User: An arginine on a helix of my target, a DsrE family protein from Imperialibacter, meets both acidic and aromatic side chains of a 93-residue minibinder.

Target: MEHRIVIQVEHYGSGLTARLADMQADLGAANIEVVLHGEAVRALIGDVQLPLVNSIIACQRALRSQQIDPEQLPAGVQVVPSGLAQIVRRQTEGWAYLKL

Starting binder: SNEVVAMAELEFEANGTFIVLFVVLMEDGGYKVYLVVESDNGDSALKEFEYETLDVDALLDSLNFEEFIDDESAEELKENWREQIEEFLRENQ

Modelled complex:
Amino acid sequence: MEHRIVIQVEHYGSGLTARLADMQADLGAANIEVVLHGEAVRALIGDVQLPLVNSIIACQRALRSQQIDPEQLPAGVQVVPSGLAQIVRRQTEGWAYLKL
Amino acid sequence: SNEVVAMAELEFEANGTFIVLFVVLMEDGGYKVYLVVESDNGDSALKEFEYETLDVDALLDSLNFEEFIDDESAEELKENWREQIEEFLRENQ
Repeated sequence: MEHRIVIQVEHYGSGLTARLADMQADLGAANIEVVLHGEAVRALIGDVQLPLVNSIIACQRALRSQQIDPEQLPAGVQVVPSGLAQIVRRQTEGWAYLKL
Repeated sequence: SNEVVAMAELEFEANGTFIVLFVVLMEDGGYKVYLVVESDNGDSALKEFEYETLDVDALLDSLNFEEFIDDESAEELKENWREQIEEFLRENQ
């Protein structure tokens, strides 16, 4: 049985990647989708080490507000029109929800 | 457990603002409604409502779309979404 978990990340803080890695290790075979919005999308620019989760999603509106060109994002990051809408969608699909 | 039976997801964009409405039919016959508003300037809102029965006109009037987009766009949004929500309700009677 695979658990499905959507994680909302709104604020960029030090140690975010480590916290996600610990959660992935603790959850085992969980399917984890991380949705970054607000200022948290800034964690995706530059030379970054992405957490080892199943899906990393960036909010397009947050990228625009943070003046980030989607082409600056690492390979494997998916962009959606609204991060909050994605989180609602996953919850209606039965995913467990967690906000960091 | 009260599970989701069906869902409509309605999207609209105007004036640099993206608006999404989820209308979710629950197993107990009630509805959950989520309104997501996101603007290009970074402002965002998520509002959640619960209803035992859904009055489409009352719902759309209560969401005050004119706070987020111009009056003409809000009228267009309400016209389009009224039809779609009514169809969703008919399909799930």

What surrounds that arginine?

Expert: Target R61 forms salt bridges with binder E13 and D40, and lies against binder F18 and E38. Nearby, the binder's sheet covers a helical stretch of the target carrying L84, A85, V88, R89 and T92. All structures and outcomes here are computed rather than measured.

User: Binder M7, on the first strand, rests against target T92. Is the M7V variant a stronger or weaker binder than the start?

Expert: Stronger, by prediction, so it becomes the current lead. Valine only grazes T92; a shorter side chain may fit this edge more comfortably.

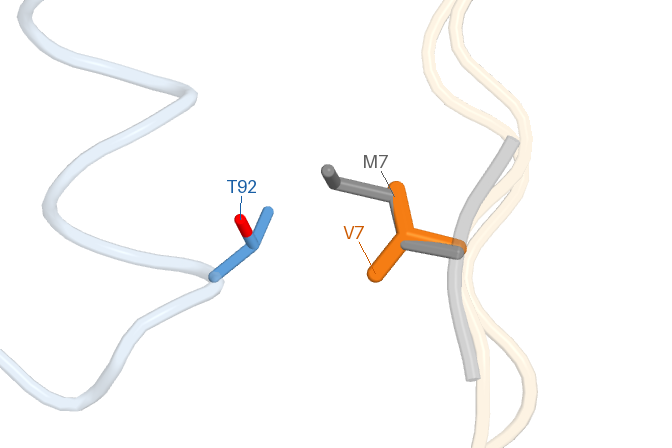
M7V beside target T92, with the old side chain gray, the new one orange and target residues blue. Throughout, dashed lines are the polar contacts of just the one model drawn; the discussion ignores those that don't recur across predictions.

User: Binder E13 pairs with target R61, D40 with target R61 and R64, and E38 hydrogen-bonds to target S82 and the L84 backbone. How does E13W/E38A/D40Y affect recognition?

Expert: Predicted recognition suffers badly. The new side chains still touch the arginines, but those salt bridges and hydrogen bonds vanish. That loss probably matters, though no single replacement can be blamed.

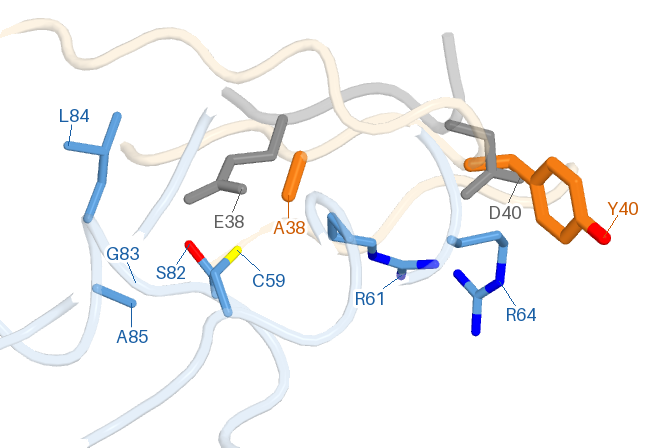
E38A and D40Y near target R61, R64, S82 and L84.

User: Say we make V7I/E48S/N80Q. Binder V7 grazes target T92, while E48 and N80 have no stable target contact. Gain, loss or no real change?

Expert: A large predicted loss. Isoleucine leans on T92 and binder V4 loses its contact there, while binder E38 gains a hydrogen bond to the target's G83 backbone. The other replacements make no lasting contact. Crowding near T92 is possible, as is an effect on the binder's fold.

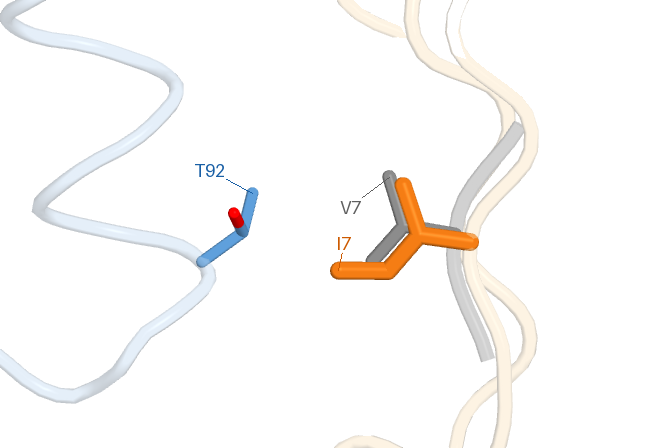
V7I beside target T92.

User: Binder E9 pairs with target R89, D40 with target R61 and R64, and S44 brushes target L84. Is E9L/D40T/S44L stronger or weaker than the current lead?

Expert: Far weaker in the prediction. The binder cannot be placed reliably, so its new contacts are unknown. Removing two acids facing arginines may contribute.

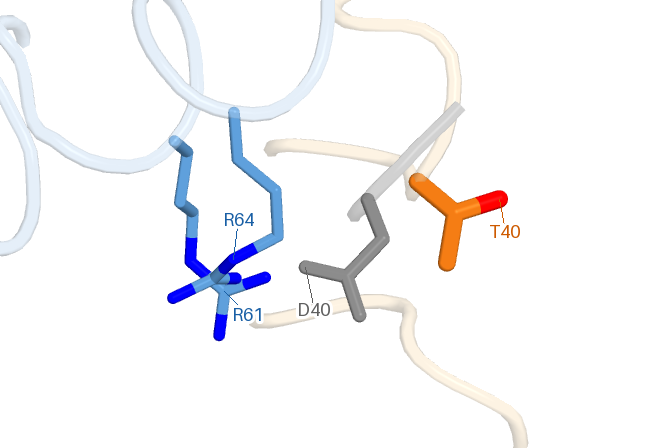
D40T with target R61 and R64.

User: What does Y34F/V36Y/S44H do to recognition? Binder Y34 touches target V88, V36 covers target L84 and A85, and S44 skims that same leucine.

Expert: Modelled recognition falls sharply, with no trustworthy arrangement to inspect. Tyrosine at binder position 36 might be too bulky against the helix, but this variant doesn't isolate it.

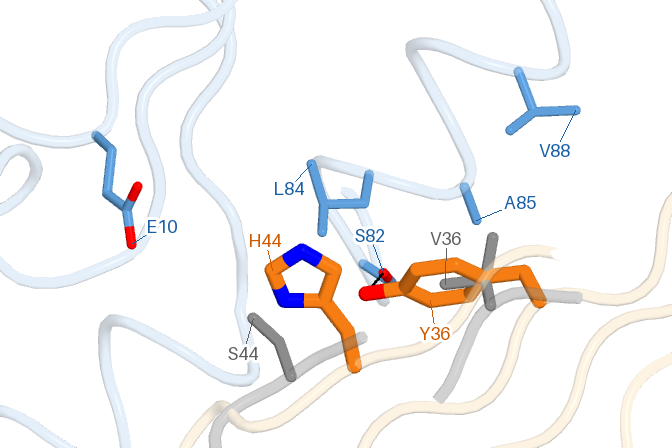
V36Y and S44H near target L84, A85 and V88.

User: Binder N64 sits in a loop without a steady target partner. Would N64G bring a gain or a loss?

Expert: No real change is predicted. Glycine finds no partner either, and the current lead stays.

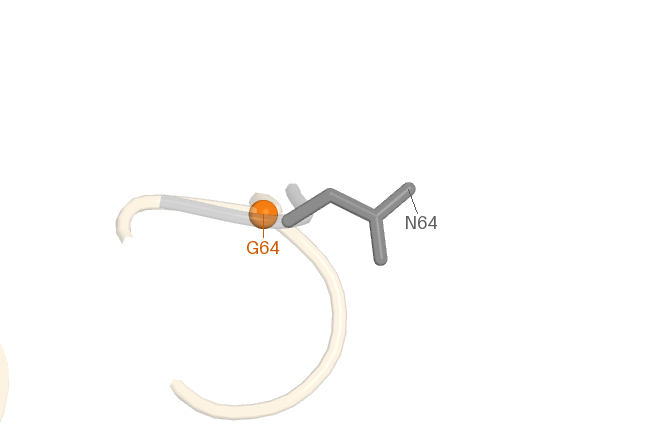
N64G, with no target residue near enough to draw.

User: Is Y34F alone stronger or weaker, given that this third-strand tyrosine lies against target V88?

Expert: Neither; it is predicted to be about on par. Phenylalanine keeps the contact, suggesting that the hydroxyl is dispensable.

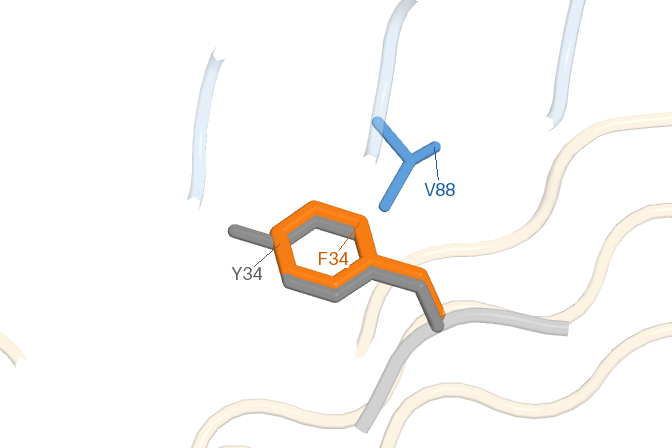
Y34F beside target V88.

User: Binder V7 skims target T92, while E9 and E13 pair with target R89 and R61. Can you explain how V7L/E9K/E13R affects recognition?

Expert: It is predicted to suffer greatly. Leucine reaches T92, lysine has no stable partner, and the new arginine sits near target R61. Binder E38 gains a salt bridge to R61, but binder F18 and V20 lose some packing. Charge repulsion is a plausible cause.

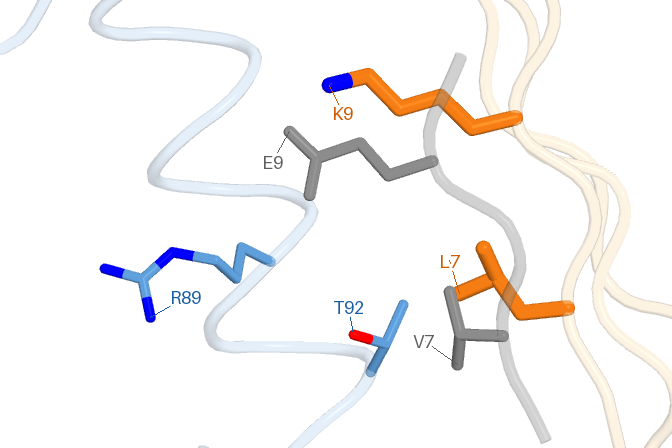
V7L and E9K near target R89 and T92.

User: Suppose Y34A removes the binder's ring from target V88 altogether. Gain or loss?

Expert: No real change in computed binding. Alanine hardly reaches V88, so the ring seems to add little. The current lead keeps its tyrosine.

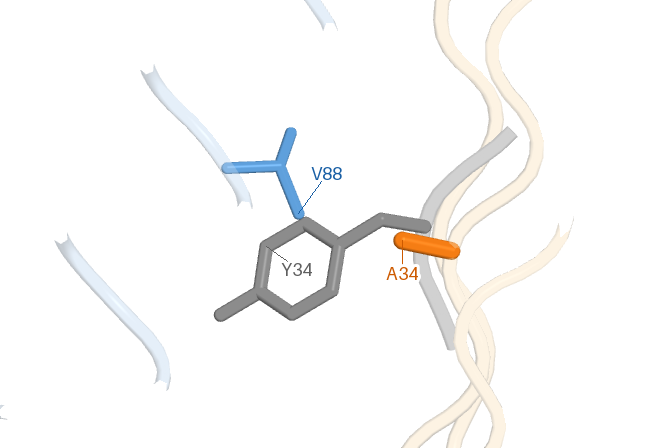
Y34A beside target V88.

User: The binder's loop residue D40 bridges to target R61 and R64. Is D40T by itself stronger or weaker?

Expert: About level, the prediction says. Threonine holds neither arginine, so these bridges appear expendable, and D40T alone doesn't explain the E9L/D40T/S44L result.

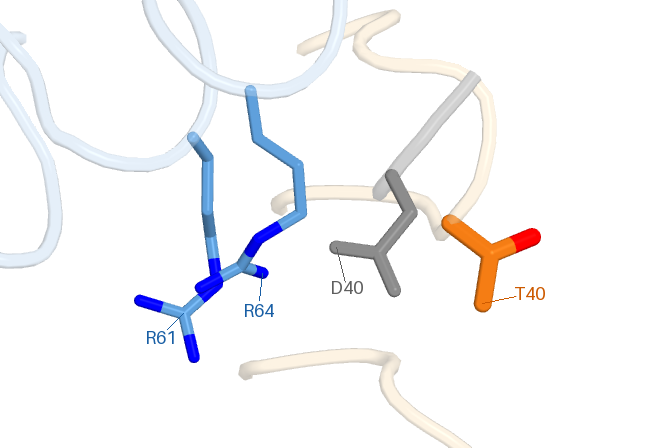
D40T near target R61 and R64.

User: Binder V24, on the second strand, just reaches target T92. How does recognition respond to V24F?

Expert: It drops steeply in the model. Phenylalanine presses against T92, perhaps with enough bulk to disturb how the sheet sits. More contact need not mean a better fit.

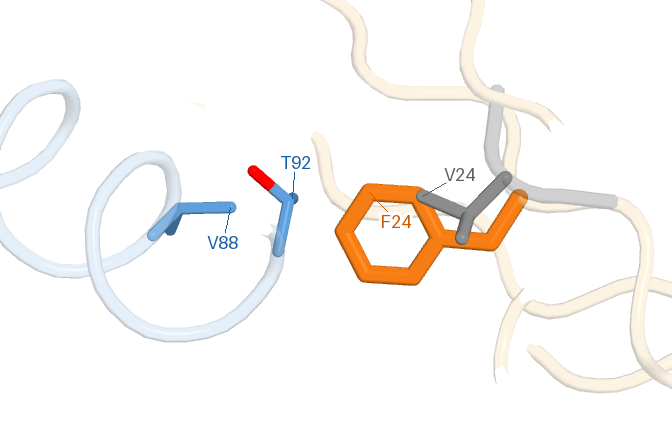
V24F near target V88 and T92.

User: Binder F18 lies against target R61, P81 and S82. Say we introduce F18M: any gain or loss?

Expert: No real change is expected. Methionine keeps only the P81 contact, which suggests that an aromatic ring is optional here.

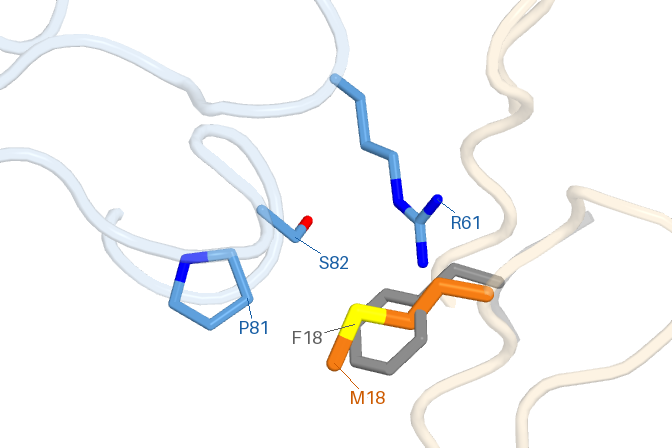
F18M among target R61, P81 and S82.

User: Binder E13 has its salt bridge with target R61. Is E13A stronger or weaker?

Expert: Neither, as modelled. Alanine loses the contact, while binder D40 adds packing against target R64. D40's own bridge to R61 may make the glutamate redundant.

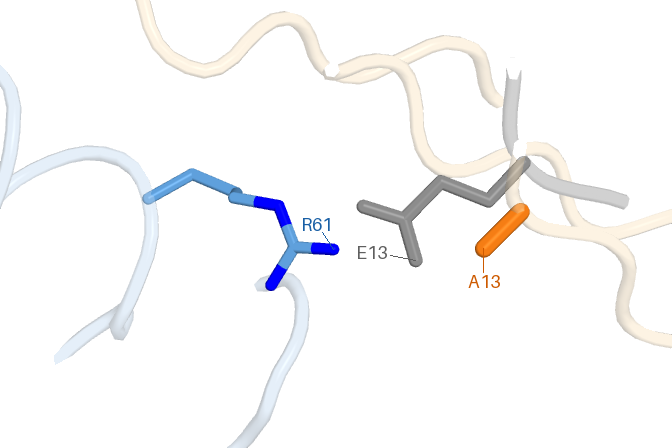
E13A beside target R61.

User: What happens to recognition with F18I/F22V/E38S? Binder F18 touches target R61, P81 and S82; F22 spans target A85, V88 and R89; and E38 hydrogen-bonds to target S82 and the L84 backbone.

Expert: Predicted recognition suffers. On the target, isoleucine keeps only R61, valine only V88, and serine bonds to S82 but not L84. Binder D40 gains a backbone hydrogen bond with target S65, and binder V4 leaves target T92. Thinner coverage of the helix and serine's short reach could both contribute.

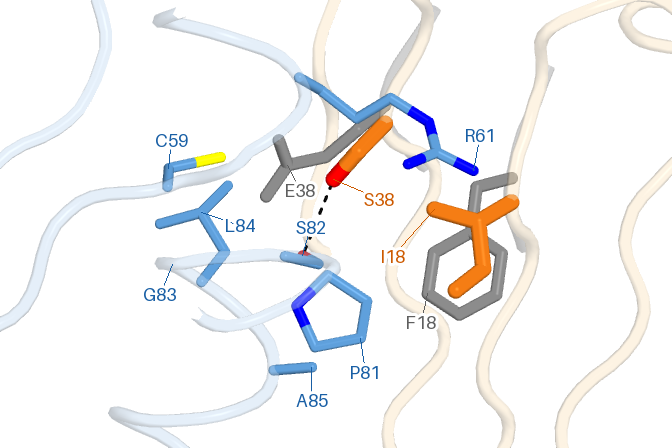
E38S and F18I near target R61, P81, S82 and L84.

User: And F18I alone, replacing that ring against target R61, P81 and S82? Gain, loss or no change?

Expert: A predicted gain, and it joins M7V in the current lead. Isoleucine touches just R61, while binder E38 recovers the hydrogen bond to the target's G83 backbone that it had at the start. The compact, branched side chain may let E38 settle better. This points to F22V, E38S or both as the trouble in the previous variant.

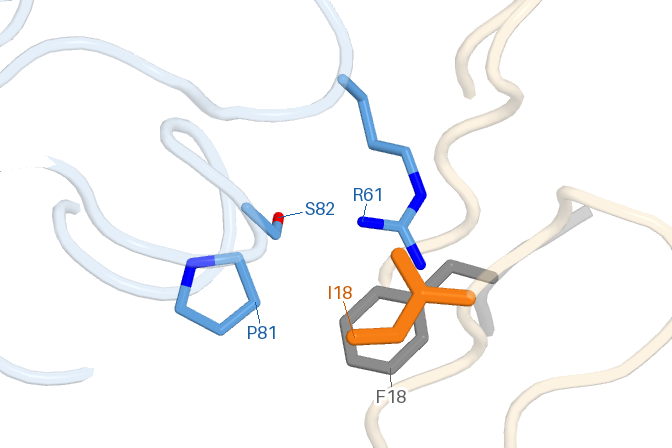
F18I among target R61, P81 and S82.

User: Binder Y34 meets target V88, V36 meets target L84 and A85, and N41 brushes target S65. Is Y34A/V36A/N41S stronger or weaker than the current lead?

Expert: Stronger in the prediction, so all three are kept. The alanines retain those contacts, serine still brushes S65, and binder L46 comes away from target V88. Smaller side chains may let the sheet nestle against the helix. Y34A alone was neutral in the earlier lead, and no replacement here can take sole credit.

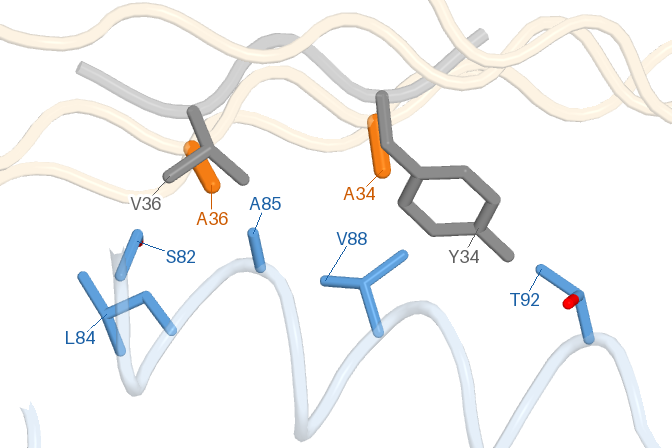
V36A and Y34A facing target L84, A85 and V88.

User: Which design is best overall?

Expert: The one carrying M7V/F18I/Y34A/V36A/N41S. It is predicted to be far better than the start, and its interface is modelled with confidence.

Final binder: SNEVVAVAELEFEANGTIIVLFVVLMEDGGYKVALAVESDSGDSALKEFEYETLDVDALLDSLNFEEFIDDESAEELKENWREQIEEFLRENQ

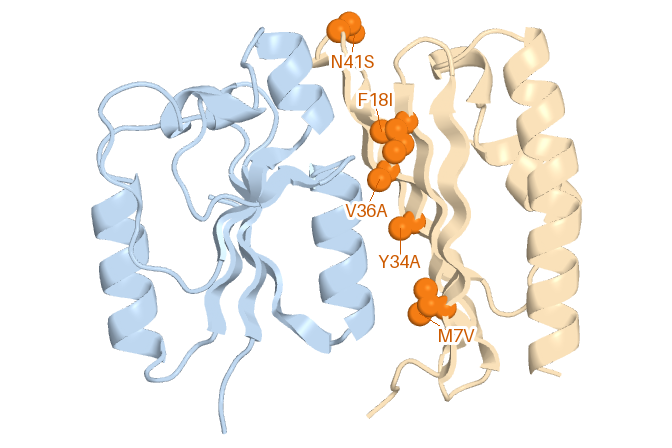
The final complex, with the target pale blue, the binder pale orange and side chains that differ from the start as orange spheres.

User: So what does this target want from a binder?

Expert: The predictions favor a fairly flat, nonpolar sheet against target L84, A85 and V88. In the binder, that means alanines at 34 and 36 alongside V20 and F22, with valine at 7 on the edge and isoleucine at 18 against target R61.

They also favor keeping binder E38, which in the final model hydrogen-bonds to target H37, S82 and the backbone of G83 and L84. A carboxylate suits the exposed backbone amides at the start of a helix, although neither E38 nor F22 is ever replaced alone. Binder acids at 9, 13 and 40 complement the target's arginines, and either E13 or D40 can be given up singly.

The predictions argue against bulk near target T92, most clearly at binder position 24. More tentatively, because the evidence comes from combined replacements, they disfavor a large ring at 36, positive charges facing the arginines, and removing several acids at once.